# Designing an antibody Fv against ribonuclease P protein component 1

The starting design was an antibody Fv with no settled position on its target, ribonuclease P protein component 1 from Haloarcula marismortui. All structures and binding effects described here were computed, and none was measured.

Target sequence: MPLTPETLPRHELVGLDCEVVAASNPDVIGISGTVVMETTQMLTLEGADRVWHVPKDSATFAFDLSTETVLVDGDRLVARPARRTENTGDSLWR

Starting design: VH: QITLKESGPTLVKPTQTLTLTCTFSGFSLTGKFMEASWIRQPPGKALEWLASINRDDDKDYNPSLKSRLTVTKDTSKNQVVLTMTNMDPVDTATYYCARQIYRLFVYWGQGTLVTVSS VL: DIQMTQSPSSLSTSVGDRVTITCRASQDIDGDLAWYQQKPGKAPKLLIYDADGRLSGVASRFSGSGSGTDFTFTISSLQPEDVATYFCQQLYKEPITFGQGTKLEIK

Binder residues carry H: for the heavy chain or L: for the light chain, and residues without a prefix belong to the target. Numbering runs sequentially along each chain and follows no antibody scheme. Each round made a change to the incumbent, the best design up to that point.

## The CDR-H3 loop

Round 1 made H:L104N in CDR-H3, and predicted binding stayed as poor as before. The change replaced a hydrophobic leucine with a polar amide of similar size. Neither version of the Fv could be placed reliably on the target, so there were no contacts to compare, and the starting design remained the incumbent.

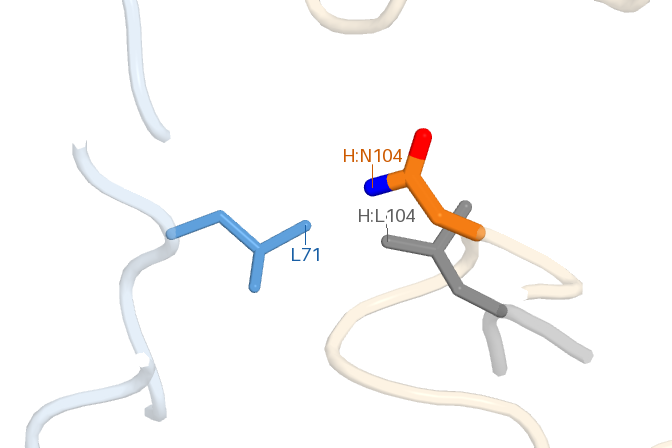
H:L104N is shown near target Leu71, with the old side chain in gray, the new one in orange and the target in blue. In every panel, a dashed line is a polar contact in that particular model; the description keeps to bonds found in a majority of the models.

Round 2 tried H:V106I in the same loop, and the design was predicted to bind better. The Fv now took up a defined position, with H:Ile106 resting against Val21 on a target strand. Isoleucine keeps the branched, hydrophobic character of valine and adds one carbon, and that extra reach may have helped seat the loop. This design became the incumbent.

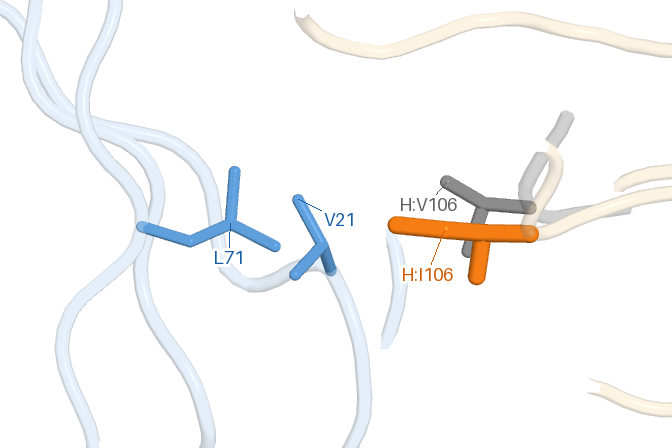
H:V106I is shown with target Val21 and Leu71.

## The light-chain framework and CDR-H1

In round 3, the framework change L:Y49H was computed to be unfavorable. L:Tyr49 had lain against Thr60 and Leu71 and formed a hydrogen bond to the backbone of Asp73. With histidine, the Fv no longer had a reliable placement. The smaller, more polar ring probably could not both cover that surface and reach the backbone, and tyrosine was kept.

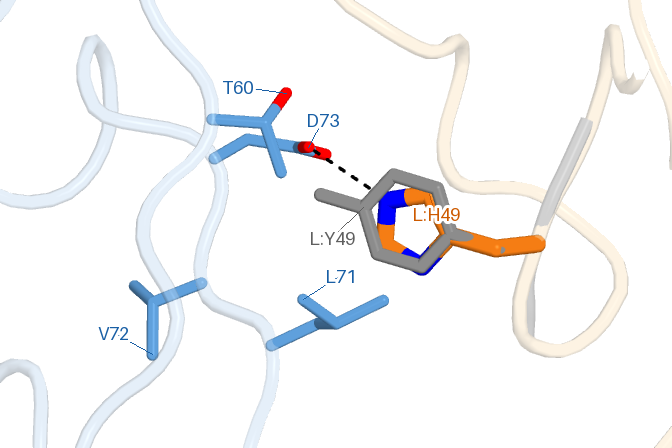
L:Y49H appears beside target Thr60, Leu71, Val72 and Asp73.

Round 4 introduced H:F33N in CDR-H1, and predicted affinity fell. H:Phe33 had spread across a broad patch of target strands, touching Asp17, Cys18, Glu19, Ala62, Phe63, Asp64 and Thr69. Asparagine left the position of the whole Fv uncertain, which suggested that a small amide could not replace the ring's flat, nonpolar face. The change was dropped.

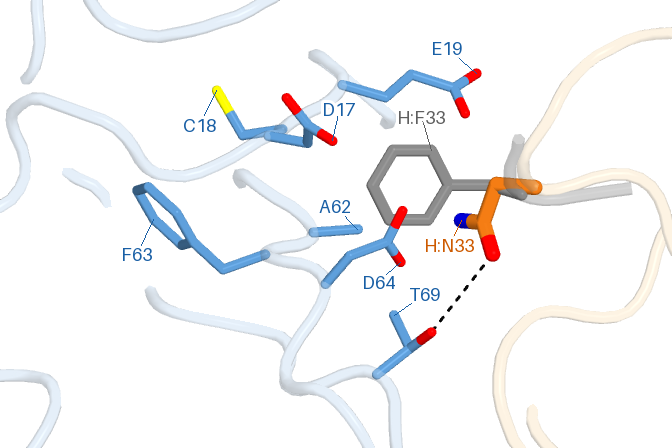
H:F33N is shown among target Asp17, Cys18, Glu19, Ala62, Phe63, Asp64 and Thr69.

H:E35V, in round 5, left predicted binding about the same. Neither glutamate nor valine at this CDR-H1 position made lasting contact with the target, which may explain why removing the charge mattered so little. Elsewhere, H:Gln1 gained a hydrogen bond to Asp27 and H:Tyr107 met Val21, while H:Lys32 stopped packing against Asp17. The incumbent stood.

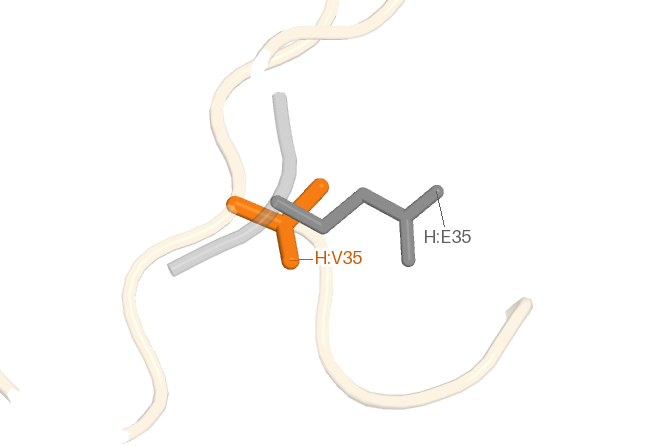
H:E35V is shown with no target residue close enough to be drawn.

Round 6 tested H:K32Y, also in CDR-H1, and the change was computed to be roughly neutral. H:Lys32 had packed against Asp17 and Asp64 and formed salt bridges with both. Tyrosine kept the packing and made hydrogen bonds to the same aspartates, while H:Ile101 gained contact with Thr69. Neutral hydrogen bonds apparently served about as well as charge pairs here. Lysine was retained.

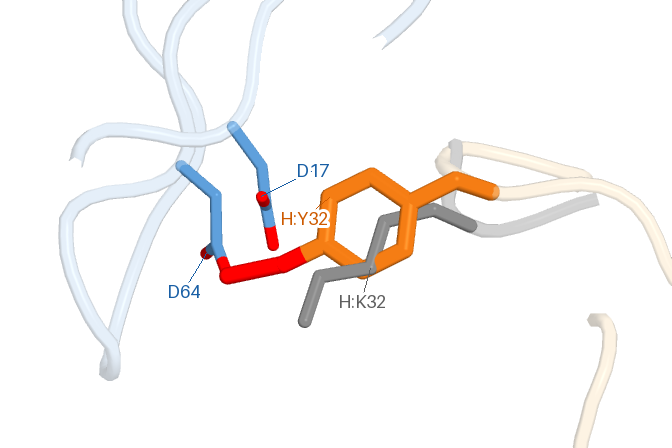
H:K32Y is shown with target Asp17 and Asp64.

## The base and middle of CDR-H3

With H:R99N in round 7, predicted binding was weaker. H:Arg99, at the base of CDR-H3, had formed a salt bridge with Glu19, and the asparagine variant had no well-defined binding position. Asparagine is both shorter and uncharged, so it probably left the glutamate without a suitable partner. Arginine stayed.

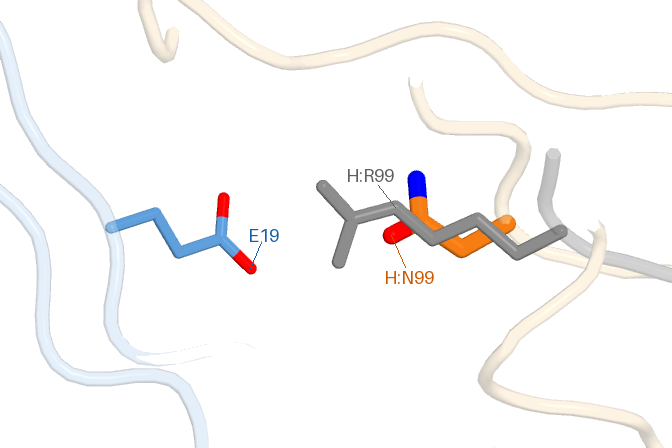
H:R99N appears next to target Glu19.

Round 8 made H:Y102A, which was predicted to boost binding greatly. H:Tyr102 had only grazed Glu68 and Thr69, whereas alanine settled against Thr69. H:Leu104 also came into contact with Leu71, and H:Tyr107 gained a hydrogen bond to Glu19. In exchange, H:Lys32 lost its packing and salt bridge with Asp64, and H:Ile101 left Val21.

A plausible reading is that the bulky ring had contributed little while holding the loop away from the target, and that a methyl group allowed a closer fit. The new incumbent carried H:V106I+H:Y102A.

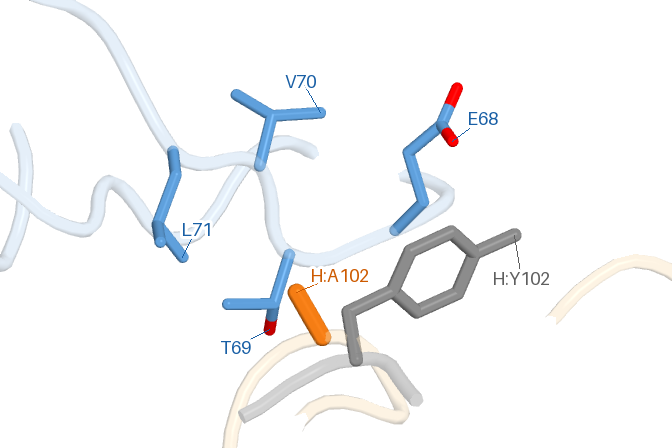
H:Y102A is shown alongside target Glu68, Thr69, Val70 and Leu71.

## CDR-L2

Round 9 placed L:S56Q in CDR-L2, and predicted affinity hardly moved. L:Ser56 had sat against Ala22, Ala23 and Ala59. Its hydroxyl formed hydrogen bonds to the backbone of Ala59 and Thr60 and to the Thr60 side chain, and its own backbone also bonded to Thr60.

Glutamine kept that backbone bond and extended the packing to Ser58, but gave up the bonds made by the hydroxyl. H:Ile2 also gained contact with Gly30. The wider packing may have offset the lost polar contacts, and the change was not adopted.

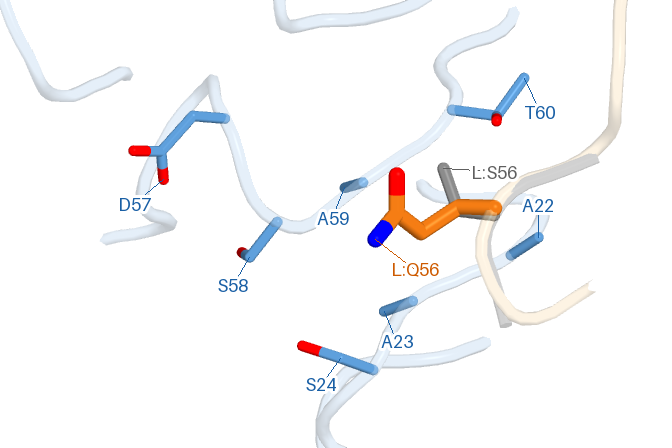
L:S56Q is shown with target Ala22 to Ser24 and Asp57 to Thr60.

L:S56M followed in round 10 and was predicted to bind about as well as the incumbent. Like glutamine, methionine touched Ala22, Ala23, Ser58 and Ala59 and preserved only the hydrogen bond from its backbone to Thr60. Elsewhere, H:Lys32 gained a hydrogen bond to Thr34 and H:Tyr107 lost its bond to Glu19. The site seemed to have room for a longer side chain, whether polar or nonpolar. Serine remained.

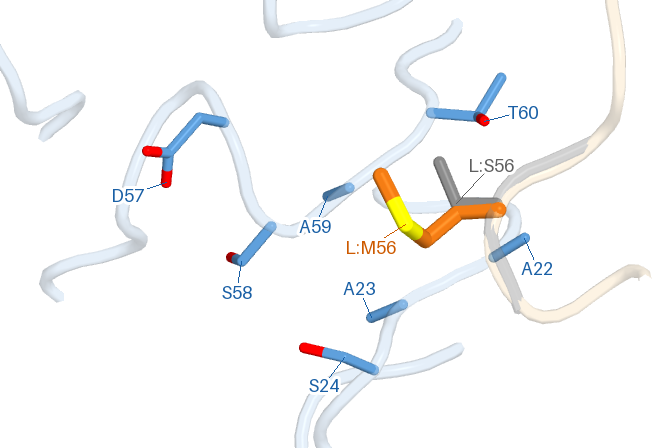
L:S56M is shown near target Ala22, Ala23, Ser58, Ala59, Thr60 and their neighbors.

## The heavy-chain loops along the target strands

Round 11 applied H:L104N to the current incumbent, and predicted affinity rose. Asparagine lay against Leu71 as leucine had, so the differences in contact were elsewhere in CDR-H3. H:Ile101 regained Val21, H:Ala102 reached Leu71, and H:Tyr107 lost its hydrogen bond to Glu19. Since the amide made no hydrogen bond to the target, it may have acted by letting the loop settle differently.

The same change had brought no benefit in round 1, when the Fv lacked a defined position, so its value evidently depended on the surrounding sequence. The incumbent became H:V106I+H:Y102A+H:L104N.

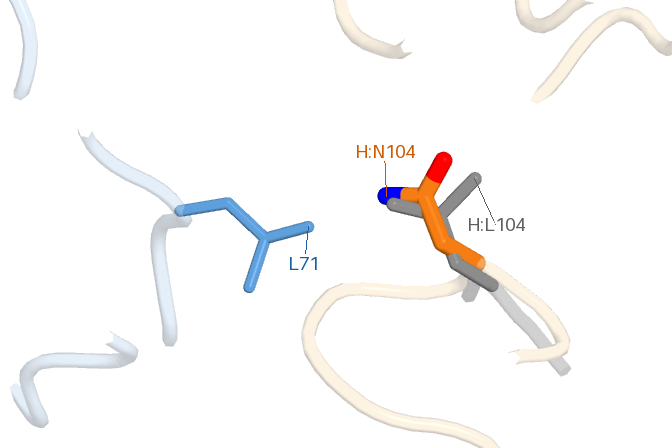
H:L104N appears beside target Leu71.

In round 12, H:K32I made no appreciable difference to predicted binding. Lysine's packing and salt bridge with Asp17 disappeared, and isoleucine leaned against Ser32 of the target instead. Together with the tyrosine result, this suggested that a positive charge was dispensable at this CDR-H1 position despite the acidic residues nearby. The incumbent kept its lysine.

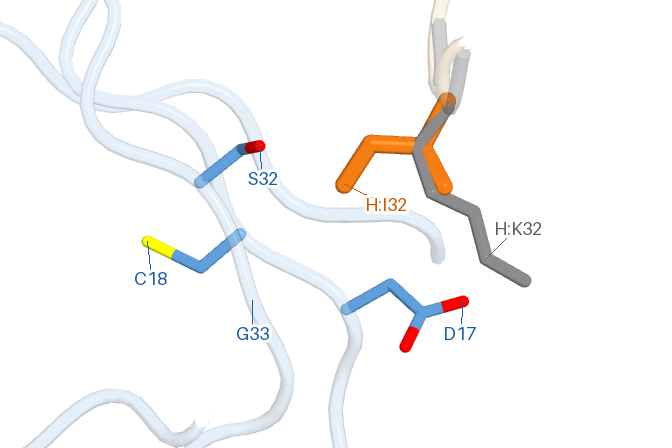
H:K32I is shown with target Asp17, Cys18, Ser32 and Gly33.

Round 13 tried H:I101V in CDR-H3, and predicted affinity held about level. Valine, one carbon smaller, preserved the hydrophobic contact with Val21. H:Tyr107 gained a hydrogen bond to the Val21 backbone, and the backbones of L:Gly31 and L:Asp50 formed hydrogen bonds with Arg94. These additions brought no clear computed advantage, and isoleucine stayed.

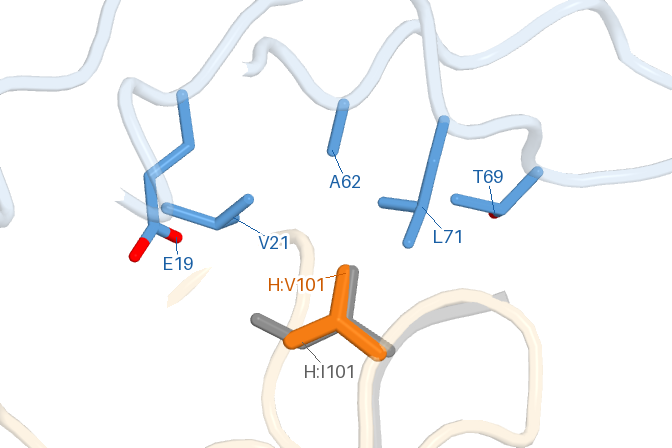
H:I101V is shown among target Glu19, Val21, Ala62, Thr69 and Leu71.

## CDR-L2 beside the target loops

Round 14 made L:S56H, which was computed to be neither favorable nor unfavorable. Histidine retained serine's packing partners and the bond from its backbone to Thr60. It also reached the loop residues Ser24 and Ser58, forming hydrogen bonds to both backbones and to the Ser24 side chain. However, the serine hydroxyl's bonds were gone, H:Phe33 lost contact with Ala62, and H:Ala102 lost contact with Leu71. Gains and losses appeared to cancel, and the incumbent was unchanged.

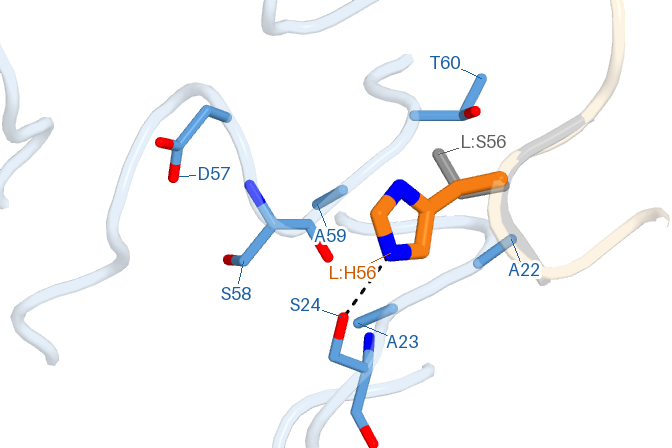
L:S56H appears with target Ala22 to Ser24 and Asp57 to Thr60.

## The heavy chain around Glu19 and Ile29

H:F33W, in round 15, was predicted to diminish binding sharply. Tryptophan still touched Asp17, Cys18, Glu19 and Asp64, but lost the contacts phenylalanine had made with Ala62, Phe63 and Thr69. A new hydrogen bond from H:Tyr107 to the Val21 backbone did not compensate. The larger ring system probably could not sit as snugly in this patch, so being aromatic was not enough. The change was rejected.

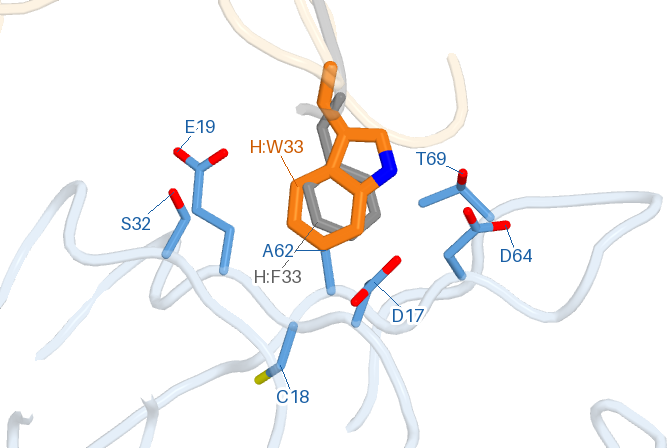
H:F33W is shown with target Asp17, Cys18, Glu19, Ser32, Ala62, Asp64 and Thr69.

Round 16 tested H:F33G, and the design was predicted to bind worse. With no side chain, the position made no persistent contact with the target, and neighboring H:Lys32 stopped packing against Asp17. H:Tyr107 again bonded to the Val21 backbone. Alongside asparagine and tryptophan, glycine pointed to a site suited to the size and shape of phenylalanine, which was kept.

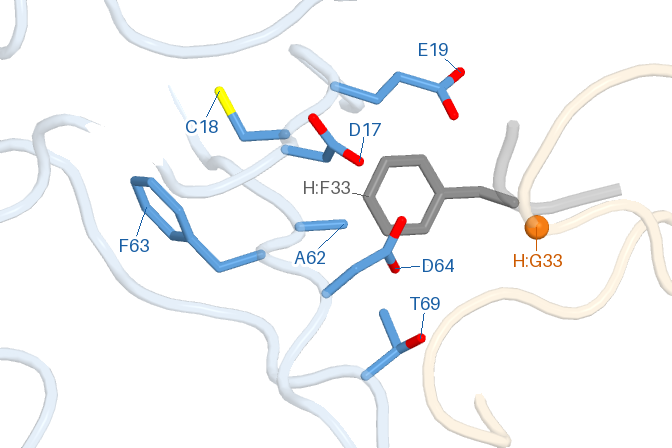
H:F33G appears among target Asp17 to Glu19, Ala62 to Asp64, and Thr69.

In round 17, H:R99K was computed to be unfavorable. Lysine preserved the salt bridge with Glu19, so charge alone did not account for the preference for arginine. Further along CDR-H3, H:Ile101 moved from Val21 to Leu71, H:Ala102 lost Thr69 and Val70, and H:Tyr107 gained a hydrogen bond to the Val21 backbone. Arginine's broad guanidinium group may have held Glu19 in a geometry that supported the loop's packing, something neither lysine nor asparagine reproduced. Arginine was retained.

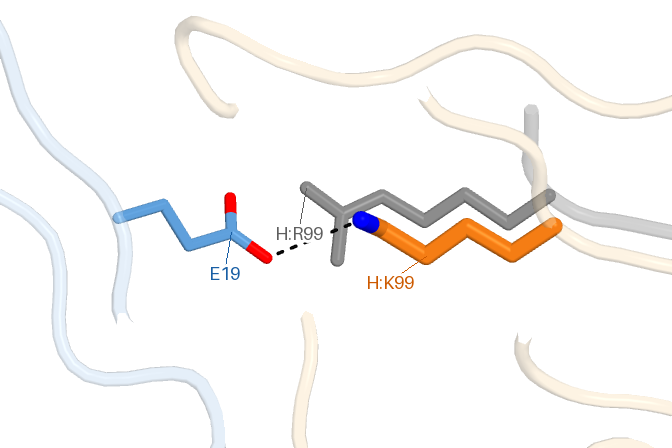
H:R99K is shown beside target Glu19.

Round 18 introduced H:Y107I at the end of CDR-H3, and predicted binding was weaker. Tyrosine had rested against Ile29 in a target loop, whereas isoleucine found no stable partner. H:Ala102 lost Leu71, although H:Ile101 picked it up and H:Gln1 gained a hydrogen bond to the Pro26 backbone. The shorter, branched side chain probably lacked the reach of the ring, and the change was discarded.

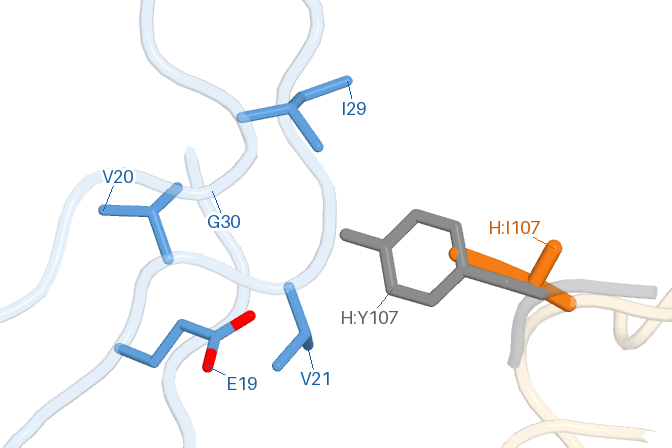
H:Y107I is shown with target Glu19, Val20, Val21, Ile29 and Gly30.

## The whole interface

The best design was the incumbent from round 11, H:V106I+H:Y102A+H:L104N, with all its changes in CDR-H3. It was predicted to bind far better than the starting design, although confidence in the modelled interface was only moderate.

Final design: VH: QITLKESGPTLVKPTQTLTLTCTFSGFSLTGKFMEASWIRQPPGKALEWLASINRDDDKDYNPSLKSRLTVTKDTSKNQVVLTMTNMDPVDTATYYCARQIARNFIYWGQGTLVTVSS VL: DIQMTQSPSSLSTSVGDRVTITCRASQDIDGDLAWYQQKPGKAPKLLIYDADGRLSGVASRFSGSGSGTDFTFTISSLQPEDVATYFCQQLYKEPITFGQGTKLEIK

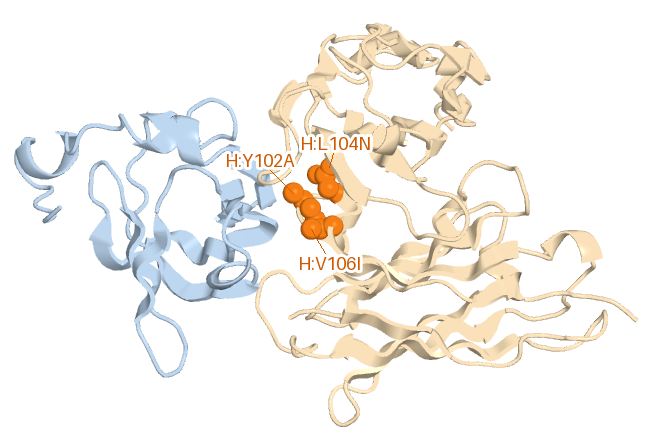
The final complex is shown with the target in pale blue, the binder in pale orange and the side chains that differ from the start as orange spheres.

The predictions favored a binder that lay closely against the target's strands and kept several specific side chains. These were H:Phe33 on the patch around Cys18 and Phe63, H:Arg99 paired with Glu19, H:Tyr107 against Ile29, and L:Tyr49 covering Thr60 and Leu71 while bonding to the Asp73 backbone. Within CDR-H3, they preferred isoleucine at H:106, a small alanine at H:102 against Thr69 to Leu71 and, with those in place, asparagine at H:104 beside Leu71.

Other positions were more permissive. Predicted binding was similar with lysine, tyrosine or isoleucine at H:32, glutamate or valine at H:35, isoleucine or valine at H:101, and serine, glutamine, methionine or histidine at L:56. L:Leu55 touched Ala22 and Thr60 but was never varied.

The predictions argued against a bulky tyrosine at H:102, against shrinking or enlarging H:Phe33, and against isoleucine at H:107. They also disfavored the seemingly conservative swaps to lysine at H:99 and histidine at L:49, where shape and reach appeared to matter beyond simply keeping a charge or a ring.